A phenylalanine on one of the target's helices is the landmark of this site, a largely nonpolar surface of helix, strand and glycine-rich loops with several acidic residues around it. The target is an Actinomycetota protein of the polyketide cyclase / dehydrase and lipid transport family, or possibly one domain of it.

Target sequence: MAIVQHEISINRTPDEVWAVLGEFGGLDTWMDGVESCVVNGKTREIEIAGGMKVSEDEVARDEANRTYSYTVNGHGLPVDKWLSTVAVEAQGDGSRATWTLEMEPDDFAEGIAGIYKGALDTLKAHVEG

Starting minibinder, 66 residues: LRTYPGVPGEEDQRLLEAELAALKDRLAELSASGAPKRDQIRTFSEWMEVLADYQDVVPERREAAQ

A model of the two together, with the target as the first chain:
Amino acid sequence: MAIVQHEISINRTPDEVWAVLGEFGGLDTWMDGVESCVVNGKTREIEIAGGMKVSEDEVARDEANRTYSYTVNGHGLPVDKWLSTVAVEAQGDGSRATWTLEMEPDDFAEGIAGIYKGALDTLKAHVEG
Amino acid sequence: LRTYPGVPGEEDQRLLEAELAALKDRLAELSASGAPKRDQIRTFSEWMEVLADYQDVVPERREAAQ
């Protein structure tokens, strides 16, 4: 099992950042490569550029602390566990956003974390833009 | 690699989308056939690398569209 985290500083309030990052069904409004995101209950069905489809289940949410966790369903993926957590917290006059990956097997952890780092860069550009 | 007609930058996006689709299909085939986990891991890792490249192309197009 690997646990990898990336973070980014954003020059917007935690509420402003959370309005975007905390919206479970909003990935396709800001995350590059996500072509559609449709929510049914606690599940989001995501289509990635090129046709890859991913199903993700929200398993925990704490609005007061601006965090949620979700599992990635291994539909045809060679993974045993994939749990991710997003969070936003105050940092000075702005925010610190984090994306945490817990994965088994470890083989993909750095690659997926790299995608999350890129997504945080895009989130910053989107909310500050 | 094929060259597609179109706007500069748009050809790169189309090529990367095609590669993403091909790797997705290859992973699905490997999974369905019960191929060694090592081959599935390699294919998914390639898919992730291409996705990262795709994400770099999309920001350039997004900026141009503003």

That phenylalanine, Phe108, meets Ile41, Phe44 and Met48 on the binder's second helix, while the binder's first helix lies against target residues Ala49 to Met52. Every structure here is computed, and every statement about binding is a prediction from a modeled interface, not a measurement. Each candidate changes the working design, the best binder so far, and is compared with it.

## Candidate 1: Val58Lys

The predicted verdict on Val58Lys is neutral. Valine, late in helix 2, rests against the target's Asp32, whereas lysine only grazes its Gly33 and Glu35. Despite the nearby acids, the new charge finds no salt bridge, and the starting design stays in place.

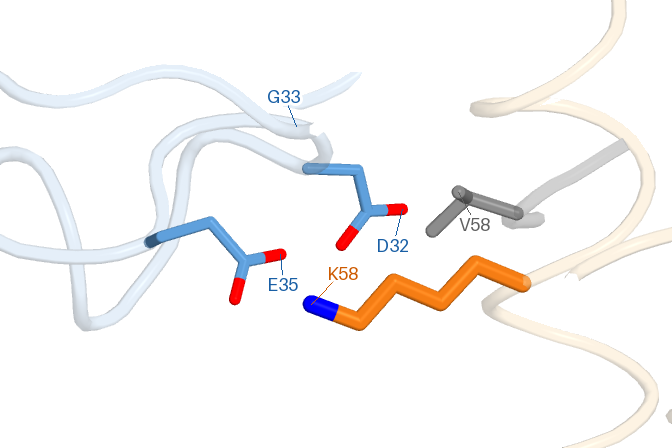
Val58Lys, with the old side chain in gray, the new one in orange, and target residues Asp32, Gly33 and Glu35 in blue. Here and below, any dashes link polar atoms that lie close in one sampled model; the text counts only contacts that most of the models share.

## Candidate 2: Gln40Asp

Modeling Gln40Asp suggests much poorer binding. The helix 2 glutamine lies against the target's Pro78, but with aspartate the binder cannot be placed reliably. A shorter, charged side chain probably suits that nonpolar ring badly, and aspartate is also a poor helix former.

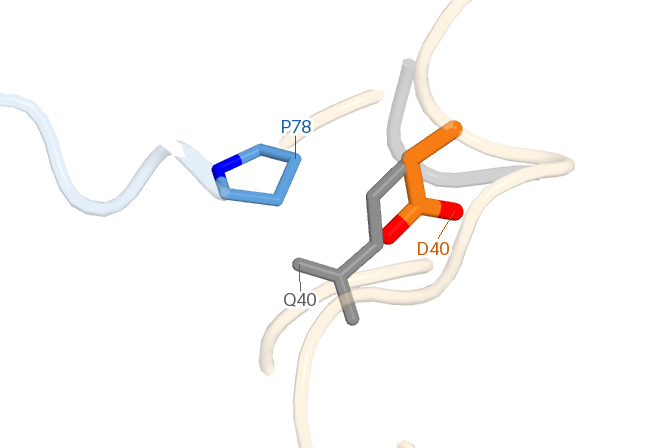
Gln40Asp beside the target's Pro78.

## Candidate 3: Lys37Ser

The predicted effect of Lys37Ser on target engagement is a large reduction. This helix 2 lysine touches the target's Pro78 and forms a salt bridge with its Asp80. Serine has neither the reach nor the charge, which may be why no dependable bound arrangement emerges.

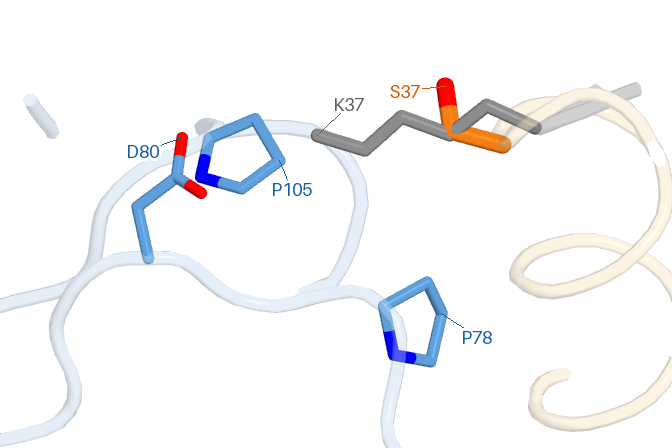
Lys37Ser laid onto the earlier design's pose, with target residues Pro78, Asp80 and Pro105.

## Candidate 4: Leu51Arg

Were the binder to take on Leu51Arg, the expected result would be a large loss of binding. Leucine, midway along helix 2, makes a hydrophobic contact with the target's Ile48. The arginine variant yields no convincing complex, plausibly because a bulky charge is costly to bury there.

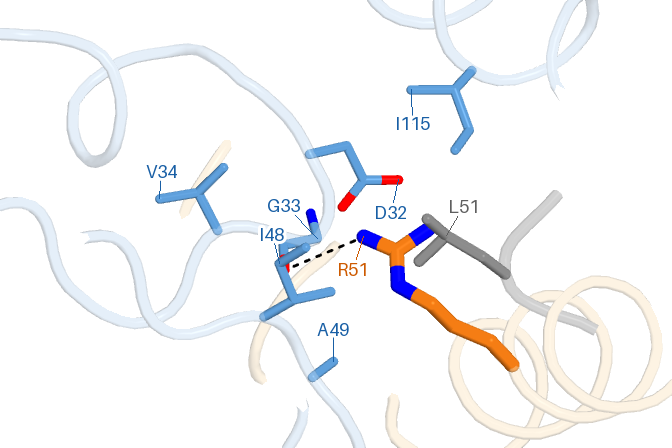
Leu51Arg among target residues including Asp32, Ile48 and Ile115.

## Candidate 5: Lys24Leu

Introduced into the working design, Lys24Leu produces a loss in predicted binding. Both side chains reach from helix 1 to the target's Gly51 and Met52, and binder Leu51 even gains a contact with target Ile115. The contacts do not explain this loss.

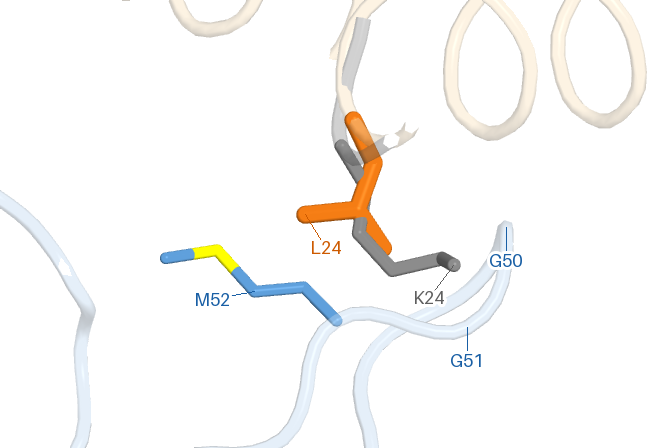
Lys24Leu near the target's Gly50, Gly51 and Met52.

## Candidate 6: Lys24Ser/Val58Ala

Under Lys24Ser/Val58Ala, the interface is predicted to become neither stronger nor weaker. Serine keeps the target's Met52 but loses Gly51, alanine still meets its Asp32, and binder Glu17 picks up target Ala49. The smaller pair seems tolerated but is not carried forward.

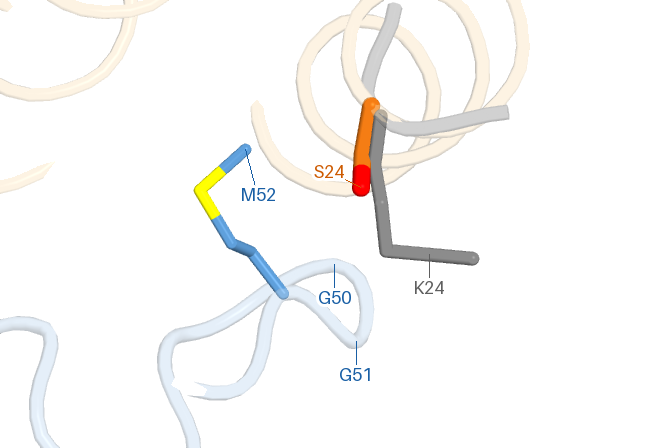
Lys24Ser with target residues Gly50, Gly51 and Met52.

## Candidate 7: Ser31Ile

For Ser31Ile, the computed verdict is a gain. Serine on helix 1 touches only the target's Gly76, while isoleucine also reaches Leu77, so a better hydrophobic match with this loop is the likely reason. Binder residues Glu17, Ile41 and Phe44 add contacts with target Ala49, Pro105 and Val79, respectively, though Phe44 leaves Trp82.

Binder Lys37 also lets go of target Pro78 and Asp80, so losing that salt bridge is unlikely to be the whole explanation for Lys37Ser. Ile31 joins the working design.

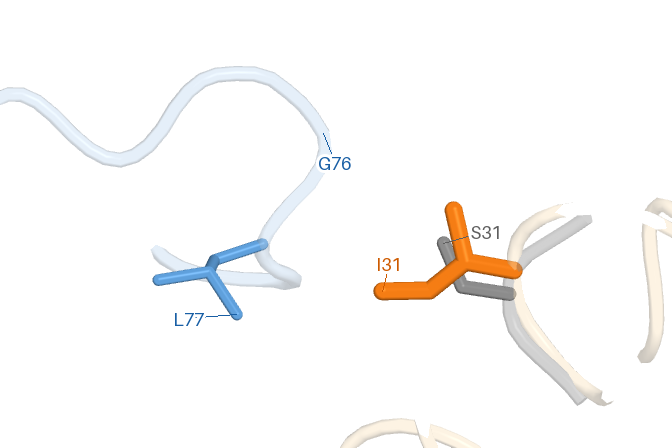
Ser31Ile beside the target's Gly76 and Leu77.

## Candidate 8: Asp12Arg/Pro59Phe

Modeling Asp12Arg/Pro59Phe suggests much better binding. Position 12 on helix 1 has no lasting target contact before or after. Pro59 has none in the working design either, but phenylalanine lies across the target's helical Asp121, Thr122 and Ala125, and binder Val58 regains target Asp32.

The ring covers fresh surface, and removing proline may steady helix 2. Neither change is tested alone, however, so the credit belongs to the pair, and both are carried forward.

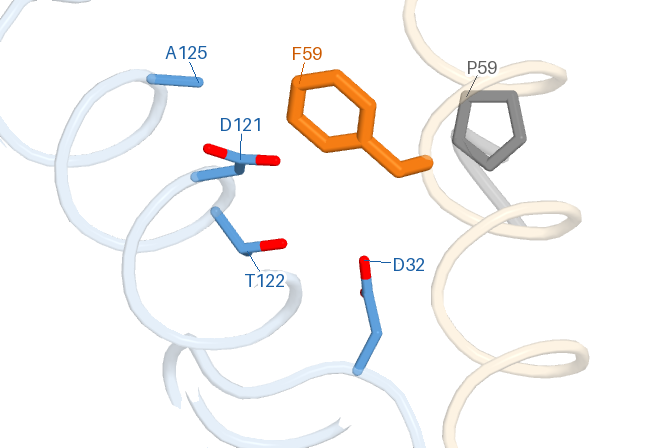
Pro59Phe with target residues Asp32, Asp121, Thr122 and Ala125.

## Candidate 9: Met48Phe

With Met48Phe, predicted target engagement is comparable to that of the working design. From the middle of helix 2, either side chain meets the target's Trp82, Phe108, Gly111, Ile112 and Ile115. This hydrophobic patch appears to accept a ring as readily as a flexible chain. Methionine stays.

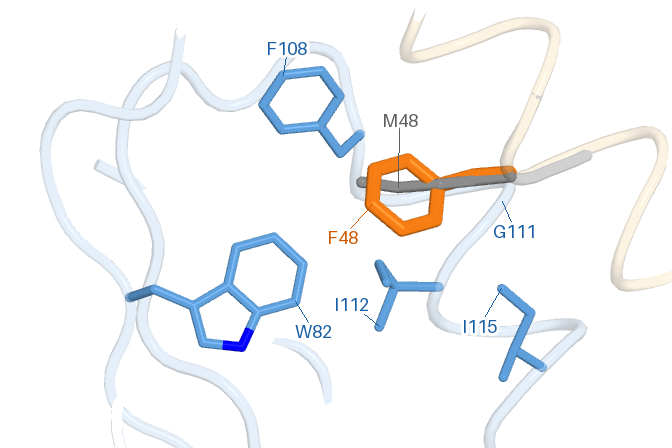
Met48Phe amid the target's Trp82, Phe108, Gly111, Ile112 and Ile115.

## Candidate 10: Phe44His/Gln55His

Were the binder to adopt Phe44His/Gln55His, predicted binding would fall sharply. Phe44 spans the target's Met52, Leu77, Pro78, Val79 and Phe108, whereas histidine meets only Phe108 and Ile112. Further along helix 2, His55 still touches target Asp32 but loses glutamine's hydrogen bond to its backbone and the contact with Ile115.

Polar contacts gained elsewhere do not compensate. A polar ring in hydrophobic surroundings is a plausible cost, but the two changes cannot be separated here.

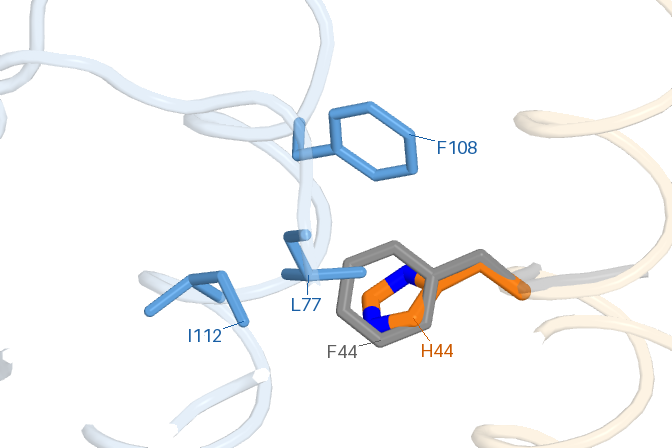
Phe44His, with the old binder laid onto the new pose, near target Leu77, Phe108 and Ile112.

## Candidate 11: Ala21His

Placed in the working design, Ala21His produces no net change in computed binding. Histidine on helix 1 keeps alanine's contact with the target's Gly50 and adds a hydrogen bond to its backbone. Such a bond may merely replace one with water, and alanine is retained.

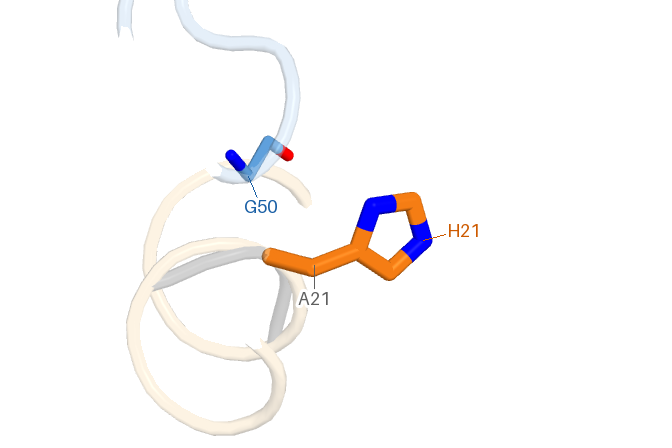
Ala21His beside the target's Gly50.

## Candidate 12: Phe59Tyr

Under Phe59Tyr, the modeled interface remains about as strong. Tyrosine holds the target's Asp121 and Thr122 but not Ala125, and its hydroxyl gains no hydrogen bond to the target. Either aromatic ring seems to serve, so phenylalanine stays.

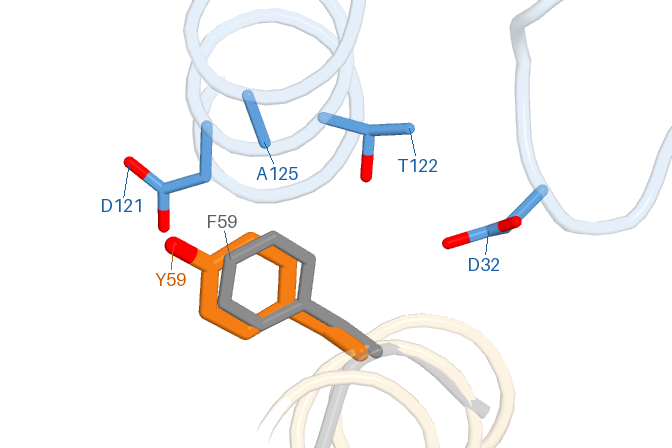
Phe59Tyr with target residues Asp32, Asp121, Thr122 and Ala125.

## Candidate 13: Ala52Trp/Tyr54Met

The predicted verdict on Ala52Trp/Tyr54Met is a large loss. On helix 2, Ala52 fits against the target's Gly114 and Ile115, and Tyr54 against its Gly33 and Ala49. Tryptophan keeps only Gly114, and methionine only Ala49. The binder shifts, and its Gln40 and Ile41 leave target Pro78. Tryptophan may be too large for so close an approach, though losing the tyrosine ring could also matter.

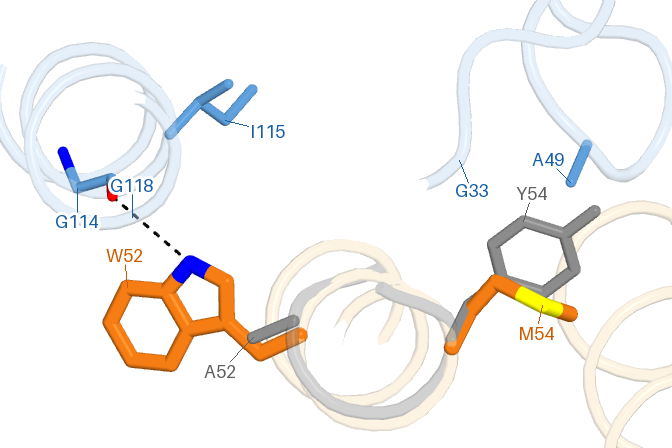
Ala52Trp/Tyr54Met, with the old binder laid onto the new pose, near target Gly33, Ala49, Gly114 and Ile115.

## Candidate 14: Glu17Arg/Lys24Ser

Modeling Glu17Arg/Lys24Ser suggests essentially unchanged binding. On helix 1, arginine turns a like-charge encounter with the target's Glu35 into a salt bridge and keeps Ala49, while serine again gives up target Gly51. The effects may cancel, or both may be small. Neither change is kept.

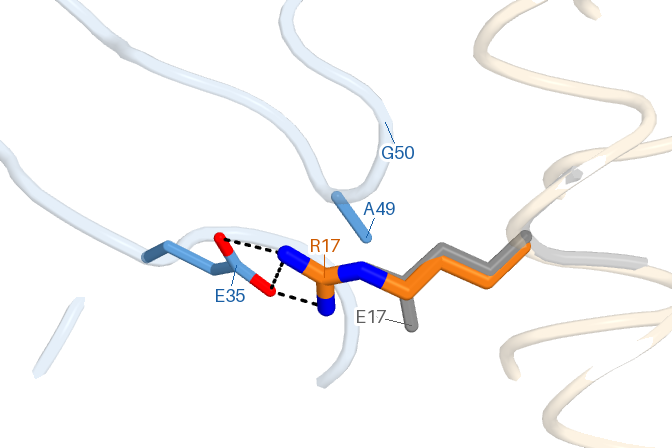
Glu17Arg near the target's Glu35, Ala49 and Gly50.

## Candidate 15: Met48Pro/Phe59Leu

The expected effect of Met48Pro/Phe59Leu is reduced target engagement. Proline retains the target's Gly111, Ile112 and Ile115 but loses Trp82 and Phe108. Leucine keeps target Asp121 without Thr122 or Ala125. Both patches thin out, and proline may also distort helix 2, so either change could contribute.

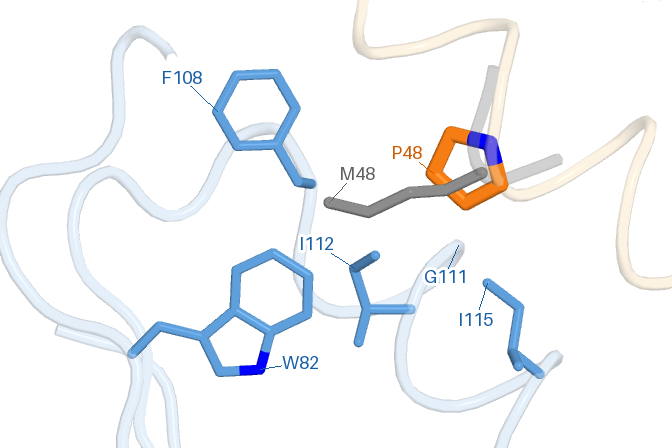
Met48Pro with target residues Trp82, Phe108, Gly111, Ile112 and Ile115.

## Candidate 16: Leu27Ala/Gln55His

Were the binder to carry Leu27Ala/Gln55His, the predicted result would be a loss of binding. Leu27 on helix 1 only brushes the target's Met52 and Leu77, and alanine makes no lasting contact. His55 trades the hydrogen bond to the target's Asp32 backbone for bonds to its Gly118 backbone and Thr122, and loses Ile115. Both candidates containing His55 fare worse, which casts suspicion on it, although neither isolates it.

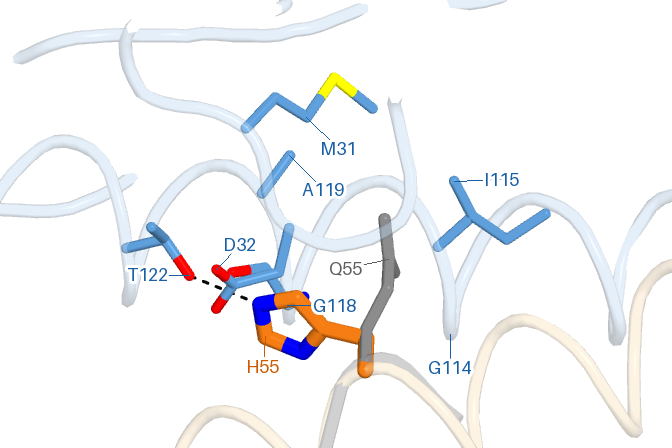
Gln55His among target residues including Asp32, Ile115, Gly118 and Thr122.

## Candidate 17: Glu49His

Introduced into the working design, Glu49His leaves predicted binding about the same. The helix 2 glutamate sits near the target's like-charged Glu110, whereas histidine rests against Glu110 and Gly111. Water may already screen the repulsion, leaving little to gain. Glutamate remains.

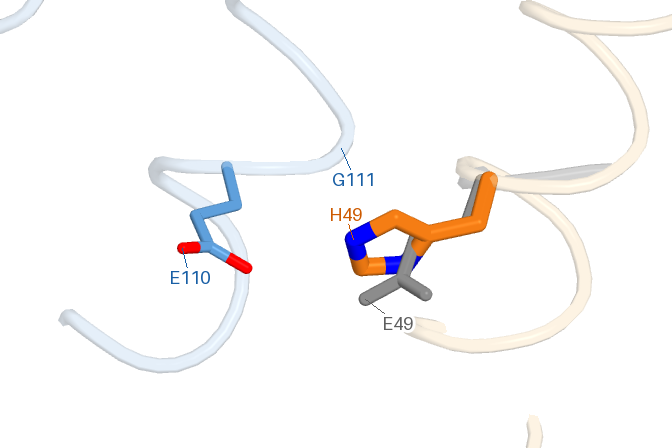
Glu49His beside the target's Glu110 and Gly111.

## Candidate 18: Ala21Gln/Met48Phe

Under Ala21Gln/Met48Phe, the interface is expected to be neither stronger nor weaker. Glutamine touches the target's Gly50 just as alanine does, and phenylalanine again keeps all of methionine's partners. This agrees with the tolerance seen at each position separately, and the working design is unchanged.

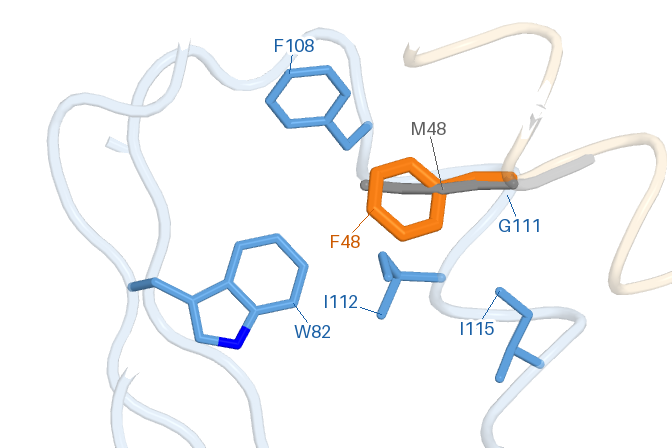
Met48Phe against target residues Trp82, Phe108, Gly111, Ile112 and Ile115.

## What the predictions favor

The best design overall is candidate 8, which carries Asp12Arg/Ser31Ile/Pro59Phe. Its interface is confidently modeled, and its predicted binding is far better than that of the start.

Final sequence: LRTYPGVPGEERQRLLEAELAALKDRLAELIASGAPKRDQIRTFSEWMEVLADYQDVVFERREAAQ

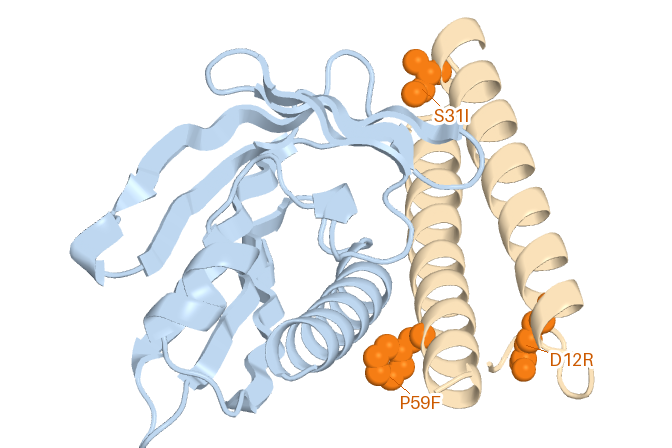
The whole final complex, with the target in pale blue, the binder in pale orange, and side chains that differ from the start as orange spheres.

The predictions favor a hydrophobic face on binder helix 2. Ile41, Phe44 and Met48 gather around the target's Phe108, with phenylalanine serving equally at position 48, while Trp47 and Leu51 cover its Ile48. They also favor extending the interface at both ends, with isoleucine at binder position 31 against target Leu77, and an aromatic ring at 59 against target Asp121 and Thr122. That ring is only ever assessed alongside Arg12.

Among the binder's polar residues, the predictions favor keeping the long side chains of Lys37 and Gln40, and probably Gln55, which bonds to the backbone of target Asp32 while Arg62 pairs with its charge. Binder positions 17, 21, 49 and 58 look more permissive, and the added hydrogen bond or better charge matching tried there brings no clear predicted gain.

The single changes to avoid are serine at 37, aspartate at 40, arginine at 51 and, less severely, leucine at 24. On the weaker evidence of paired changes, the predictions also disfavor a polar ring at 44, proline at 48, and a bulky residue in place of the small Ala52.